Reading a nanobody interface on a Streptomyces DUF402 protein

The surface that this nanobody covered on its target, a DUF402 domain-containing protein from Streptomyces, had three parts: strands rich in aromatic side chains, a helical patch, and a loop mixing acidic and hydrophobic residues. All structures and outcomes here were computed, and none was checked by experiment.

Target sequence: MTTWMRCYWDEEDVWFYFEVDAEGRVTRQIELEGPELTPIAAASLEEWQQAHAAGRLAEFDHRFGITAELPVSEWEGHDPEQLTSDEFEEVWGPARRRIAARLR

Starting nanobody: EVQLVESGGGLVQPGRSLTLSCAASGFTVYRYLMGWYRQAPGKQRELVAAIDVFGRKYADSVKGRFTISRDNAKNSIYLQMNSLRPEDTALYYCARLFWLDGDDYDVVWGQGTQVTVSS

Here is the predicted structure of the unmutated complex.
């Protein structure tokens, strides 16, 4: 069952949003930085794997970031707040568009 | 370019402590799965500890004695090794790990730093 959550990382002033599959793997990840919640990452695991296969991993990582690899069961601290699918999607779409537009 | 530079190895007596450092350049450390591996003579390289943004993982043989940590301002990871034993003697490597699929990983290795635990 897919779940969605967010964590605040106060040390870096970054909100992380995660989509997590039934095995506990992160399949999409958003990072919003600072008081204006500026998107600095919005990546899917599938896209990351495709970029690696195409030899464009560094370019993809620079632009969209990557997803965390350790399963949620291995996380320490940073009490995650559960989200609905709709709450996650409301953040994902705009973050992707803002990041994609940035290199113009 | 991606680069990993380990330091902090040395010769120590059993029961003592040592801190290994790994400075990374060319990428943002917290975004990747990072790890410490070790290789004793005649043995396969083995994972000791791994860290990503929120997760930490340890080999059973080091749980409770070793702690992996990260300093984002210095773009570095560390391995605090307490209660060292002769069997901890090995060449320790910093690694950036990236899961591809199945059991396949892309790995960037540092040069290694020697830890020797003996009387």
């Amino acid at each position: 069952m897919t779940t969605w959550m967010r964590c605040y990382w106060d040390e870096e002033d970054v909100w992380f949003y995660f989509e997590v599959d039934a095995e506990g793997r992160v399949t999409r990840q958003i990072e919003l930085e600072g008081p204006e919640l500026t998107p600095i990452a919005a990546a899917s695991l599938e896209e990351w794997q495709q970029a690696h296969a195409a030899g464009r991993l560094a370019e993809f990582d620079h632009r969209f970031g990557i997803t965390a690899e350790l399963p949620v069961s291995e996380w320490e601290g940073h009490d995650p707040e559960q989200l609905t699918s709709d709450e996650f999607e409301e953040v994902w779409g705009p973050a992707r568009r803002r990041i994609a537009a940035r290199l113009r | 370019e991606v680069q990993l530079v380990e330091s902090g190895g040395g010769l120590v007596q059993p029961g003592r402590s040592l801190t290994l450092s790994c400075a990374a350049s060319g990428f943002t450390v917290y975004r990747y799965l990072m790890g410490w591996y070790r290789q004793a003579p005649g043995k396969q390289r083995e994972l000791v500890a791994a860290i990503d943004v929120f997760g930490r993982k340890y080999a059973d043989s080091v749980k409770g004695r070793f702690t992996i940590s990260r300093d984002n301002a210095k773009n570095s990871i560390y391995l605090q090794m307490n209660s060292l034993r002769p069997e901890d003697t090995a060449l320790y490597y910093c690694a950036r790990l990236f899961w591809l699929d199945g059991d396949d990983y892309d790995v960037v290795w540092g040069q290694g730093t020697q830890v020797t635990v003996s009387s």

Numbering is sequential along each chain, with no antibody scheme. At the start, the binder's CDR2 met target Trp9, Phe16 and Phe18 on the strands and the loop from Glu69 to His78. CDR3 faced the helical target residues Trp48, His52 and Leu57, while CDR1 touched all three regions. Each step mutated the best design so far, the incumbent.

The first step was Asp52→Glu in CDR2, which the model said greatly strengthened the interface. Aspartate had hydrogen-bonded to the backbone of target Glu69 and Leu70 and rested against Leu70. Glutamate kept those contacts and also packed against target Ala68 and Glu69. Its extra methylene probably improved the fit enough to outweigh the nearby negative charge of Glu69, although contacts shifted elsewhere too. This design became the incumbent.

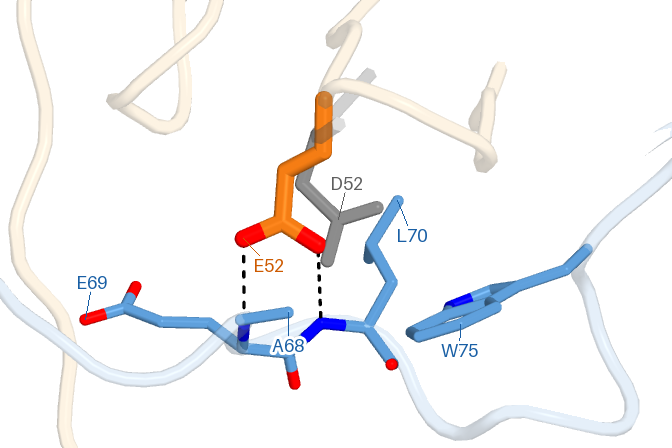
Asp52→Glu, with the old side chain gray, the new one orange, and target Ala68, Glu69, Leu70 and Trp75 blue. These views use one predicted model apiece and draw its polar contacts as dashes; a bond that most other predictions lack is treated as absent in the text.

Lys57→Arg in CDR2 and Phe98→Tyr in CDR3 together likely made a tighter binder than the incumbent. Arg57 stayed against target Leu70 and added a salt bridge to Glu74. Tyr98 kept a ring against target Trp48 and Leu57 and hydrogen-bonded to Asp61, which lost its bond to binder Tyr32. Each mutation added a polar contact to existing packing, so either could have been responsible. Both were carried forward.

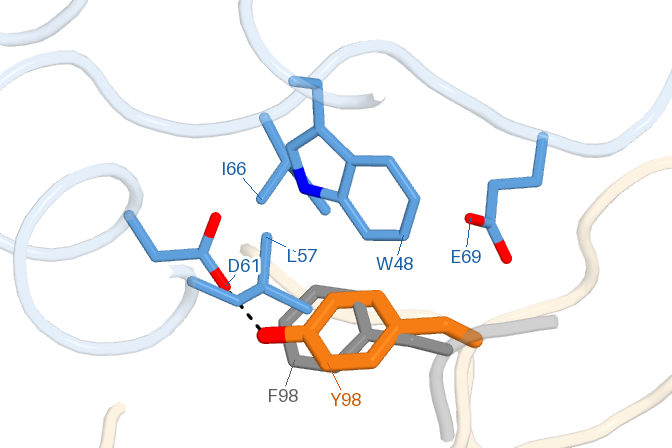
Phe98→Tyr among target Trp48, Leu57, Asp61, Ile66 and Glu69.

Glu52→Asp with Tyr98→Phe was predicted to render the nanobody less potent at binding. These reversions removed the packing of position 52 against target Ala68 and Glu69 and the hydrogen bond from position 98 to target Asp61. The result agreed with the first step but did not establish the tyrosine's own worth. The incumbent stayed.

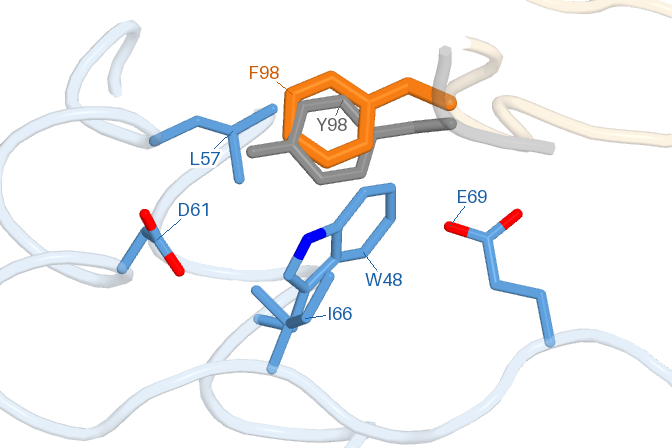
Tyr98→Phe beside target Trp48, Leu57 and Asp61.

According to the model, Gly55→Asn in CDR2 greatly weakened the interface. Glycine had only grazed target Leu70, Glu74 and Trp75, whereas asparagine packed against Leu70 and Trp75. Added contact does not explain a loss. Perhaps the space was too tight, or CDR2 needed a backbone shape that glycine adopts more easily. Gly55 was retained.

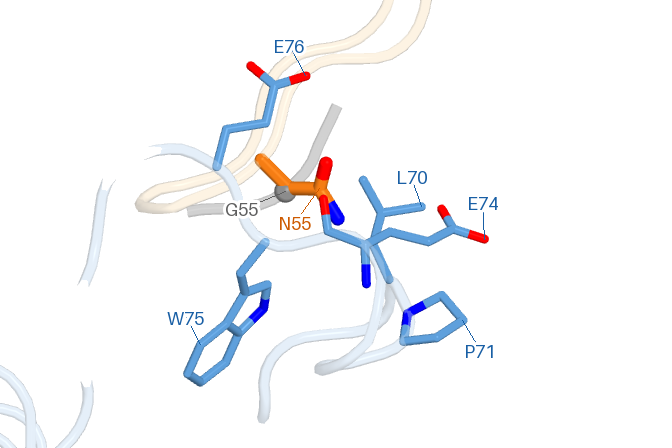
Gly55→Asn near target Leu70, Glu74 and Trp75.

Trp99→Phe in CDR3 likely left the binder neither tighter nor looser. Phenylalanine preserved the backbone hydrogen bond to target Glu69 and the contact with Leu70, and also leaned on Glu69. A bond made by the main chain needs no particular ring, which may explain the tolerance. The incumbent kept its tryptophan.

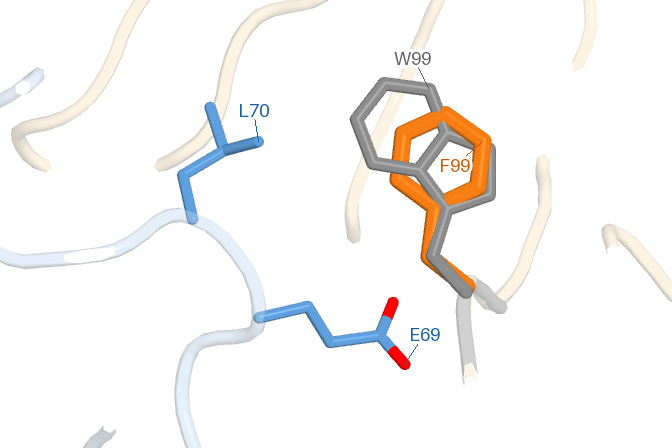
Trp99→Phe with target Glu69 and Leu70.

Tyr32→Arg in CDR1, paired with Gly55→Ala, lowered the predicted binding potency. Tyr32 had by now only brushed target Asp61 and Ile66; arginine formed a salt bridge with the first and packed against the second. Ala55 pressed on target Leu70 and Trp75, as asparagine had, while several CDR3 contacts disappeared. Losing glycine was a plausible cause, but the arginine could not be cleared. Neither was kept.

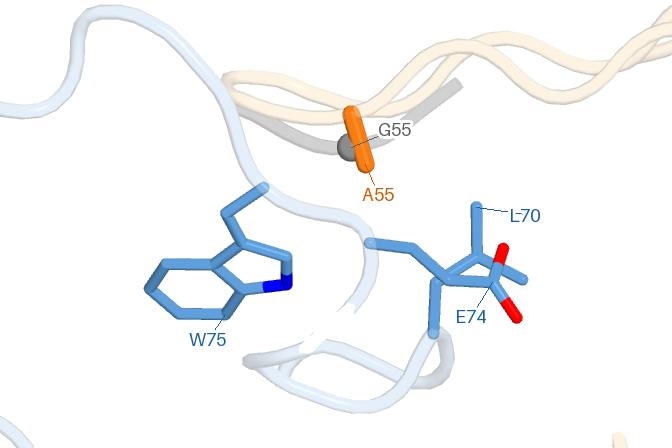
Gly55→Ala beside target Leu70, Glu74 and Trp75.

The next step combined Phe54→Asp in CDR2 with Trp99→Tyr, and the modelled interface became far weaker. Phe54 had nestled among target Cys7, Trp9, Phe16, Phe18, Trp75 and His78, and binder Trp99 had lain against target Leu70. The mutant could not be placed reliably, so its contacts were unknown. Burying a carboxylate among aromatic rings is usually costly, which made Asp54 the likelier culprit. Both mutations were dropped.

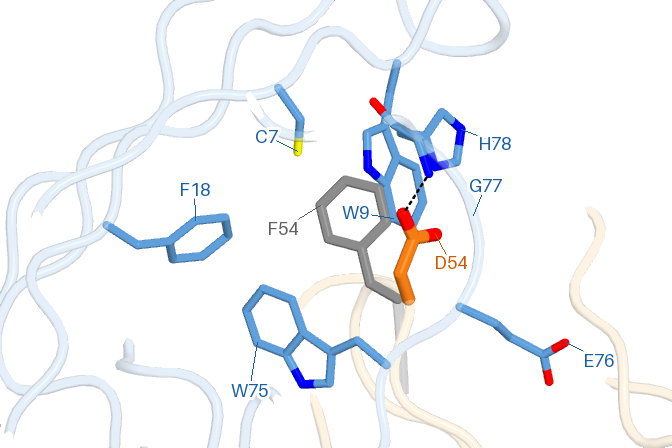
Phe54→Asp with target Cys7, Trp9, Phe18, Trp75 and His78.

Arg56→Lys in CDR2 with Gly102→Glu in CDR3 was expected to give a tighter binder. Arg56 had made a backbone hydrogen bond to target Glu74 and a salt bridge to Glu76, yet lysine hardly reached the target, and position 102 had no lasting contact before or after. The gain may have been indirect: binder Leu100 now met target Glu69, and binder Asp101 packed against and hydrogen-bonded to target His52. The pair entered the incumbent, their separate effects unresolved.

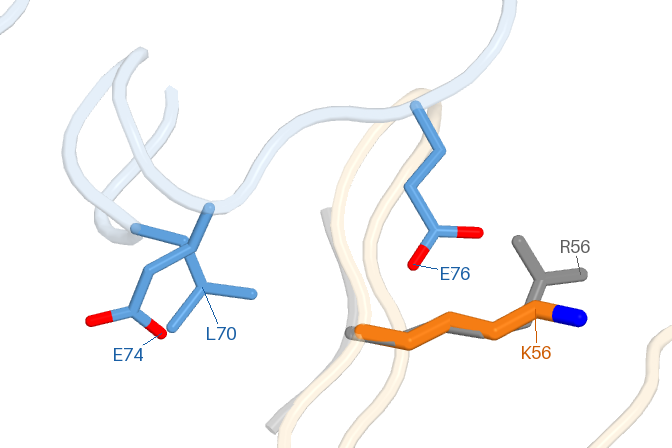
Arg56→Lys near target Leu70, Glu74 and Glu76.

Asp101→Thr in CDR3 left the predicted binding potency about where it was. Threonine kept aspartate's hydrogen bond and packing with target His52 and added contact with Trp48. A small polar side chain seemed sufficient here, with or without a charge. The incumbent was unchanged.

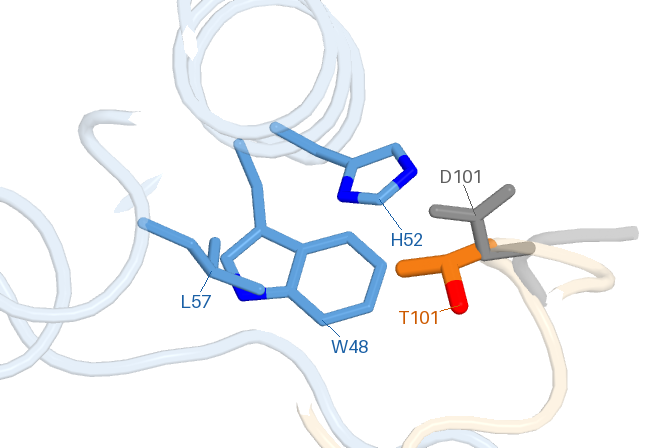
Asp101→Thr beside target Trp48, His52 and Leu57.

The model said that Trp99→Ser and Asp103→Ile, both in CDR3, left the interface about as strong as before. Serine lost the backbone bond to target Glu69 and the packing against Leu70, while neither residue at binder position 103 engaged the target steadily. The bond from binder Asp101 to target His52 also went, and binder Tyr98 gained contact with target Ile66. The lost contacts were apparently dispensable or compensated. Neither mutation was adopted.

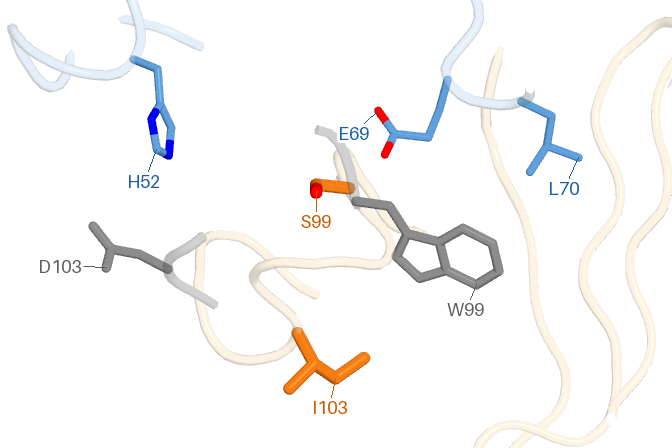
Trp99→Ser and Asp103→Ile with target His52, Glu69 and Leu70.

Phe54→Ile was predicted to make a much looser binder. Isoleucine held the backbone hydrogen bond to target Glu76 and still touched Phe18 and Trp75, but lost Cys7, Trp9, Phe16 and His78. This lone mutation suggested that hydrophobicity was not enough: a shorter, branched side chain probably could not fill the pocket as a flat ring did. Phe54 stayed.

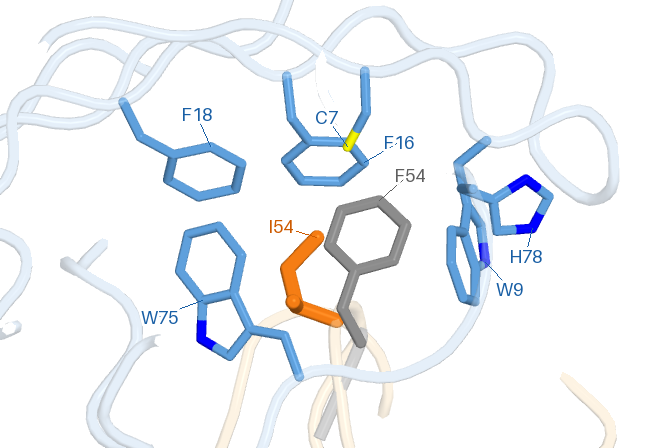
Phe54→Ile among target Cys7, Trp9, Phe16, Phe18, Trp75 and His78.

Glu52→Arg rendered the nanobody far less potent in predicted binding. Arginine gained a salt bridge to target Glu69 but gave up the hydrogen bonds to the backbone of Glu69 and Leu70, along with the packing against Ala68. Binder Leu33 and Trp99 also lost contacts with target Glu69. A carboxylate can accept hydrogen bonds from backbone amides and arginine's side chain cannot, which probably mattered more than pairing opposite charges. The incumbent stood.

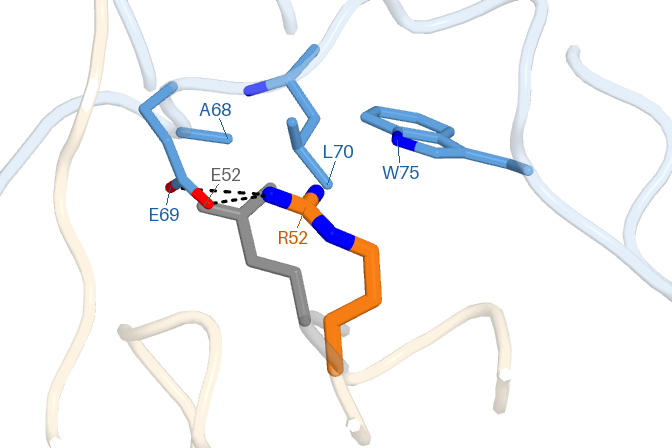
Glu52→Arg beside target Ala68, Glu69 and Leu70.

Trp99→His with Glu102→Tyr left the strength of the modelled interface essentially intact. Histidine exchanged tryptophan's contacts with target Glu69 and Leu70 for one with Trp48, and binder position 102 still found no steady partner. Binder Asp101 again lost its bond to target His52 without evident cost, casting doubt on that bond as the source of the earlier gain. Neither mutation was retained.

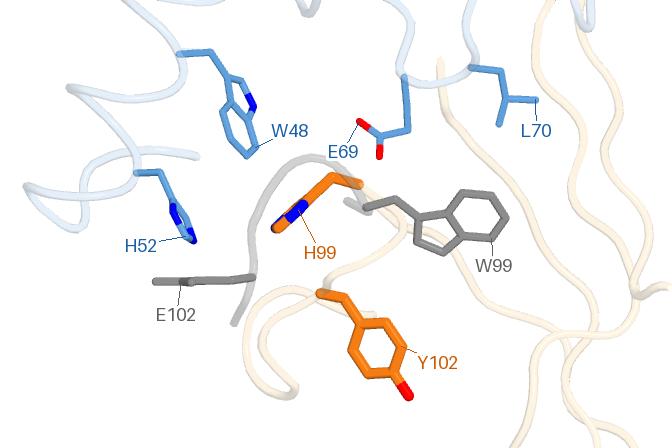
Trp99→His and Glu102→Tyr with target Trp48, His52, Glu69 and Leu70.

Arg31→Lys in CDR1 and Tyr105→Pro in CDR3 gave a binder expected to be neither tighter nor looser. Arginine had formed a salt bridge with target Glu31 and a hydrogen bond to the backbone of Ile40; lysine made neither. Proline gave up only a glancing contact with target His52. The contacts did not explain the tolerance, though polar pairs often yield little because water competes for them. The incumbent remained.

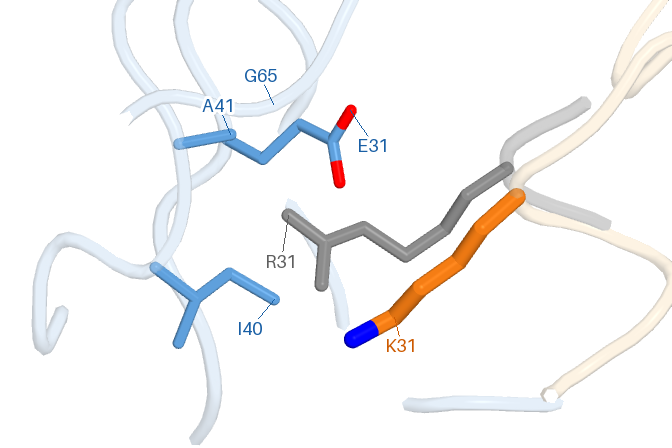
Arg31→Lys near target Glu31, Ile40, Ala41 and Gly65.

Phe54→Asn with Tyr98→Arg reduced the computed binding potency. Asparagine kept the contacts with target Trp75, Glu76 and His78 but lost those on the strands. Arg98 formed salt bridges with target Asp61 and Glu69, staying against Trp48 but leaving Leu57. The setback was smaller than with Phe54→Ile, so arginine may have compensated, or asparagine may have been less disruptive. The pair was discarded.

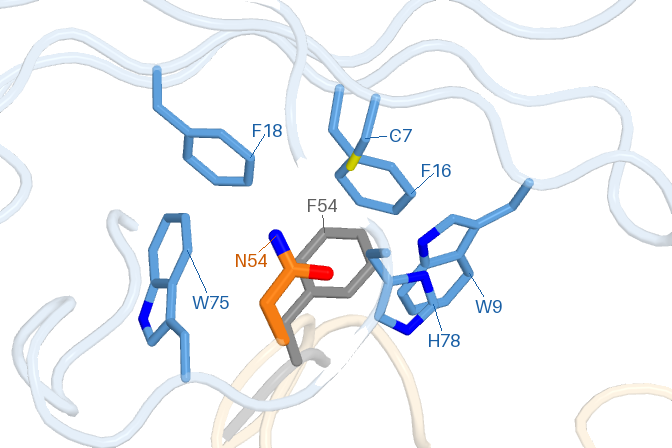
Phe54→Asn among target Cys7, Trp9, Phe16, Phe18, Trp75 and His78.

The model said that Leu33→Lys in CDR1 greatly weakened the interface. Leucine had packed against target Glu69 and Leu70. Lysine left Leu70, touched Ile66, hydrogen-bonded to the backbone of Thr67 and formed a salt bridge with Glu69, while binder Tyr30, Arg31 and Tyr98 each lost a contact. The new bonds probably could not repay the disturbed packing and the cost of stripping water from a charge. Leu33 was kept.

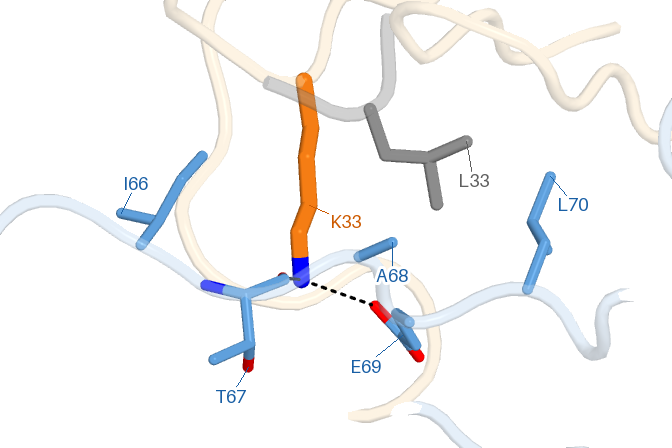
Leu33→Lys along target Ile66, Thr67, Ala68, Glu69 and Leu70.

The best design overall carried Asp52→Glu, Arg56→Lys, Lys57→Arg, Phe98→Tyr and Gly102→Glu. Its interface was modelled with confidence, and it was predicted to bind far better than the starting nanobody.

Final sequence: EVQLVESGGGLVQPGRSLTLSCAASGFTVYRYLMGWYRQAPGKQRELVAAIEVFGKRYADSVKGRFTISRDNAKNSIYLQMNSLRPEDTALYYCARLYWLDEDDYDVVWGQGTQVTVSS

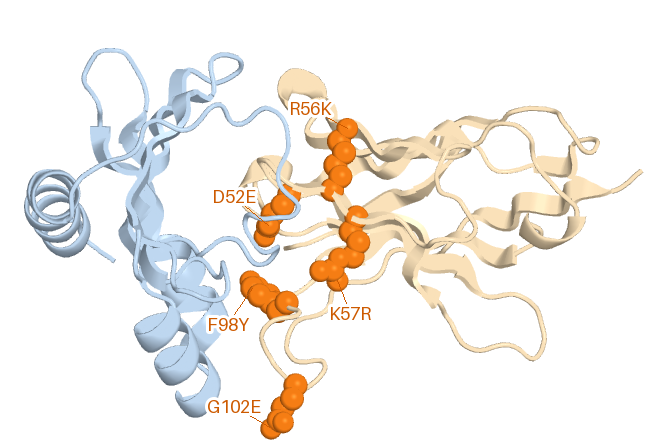
The final complex, with the target pale blue, the binder pale orange, and side chains that differ from the start as orange spheres.

For this target, the predictions favored a binder anchored by CDR2: phenylalanine at 54 in the aromatic pocket, glutamate at 52 bonding to the backbone of target Glu69 and Leu70, and glycine at 55, supported by the hydrophobic Leu33 of CDR1. Binder Arg57 facing target Glu74 and binder Tyr98 facing target Asp61 were favored as a pair, as were binder Lys56 and Glu102. Binder positions 31, 99, 101, 102, 103 and 105 tolerated the replacements tried. The predictions argued against removing the ring at 54, adding a side chain at 55, or placing a positive charge at 33 or 52, even where it offered a salt bridge to target Glu69.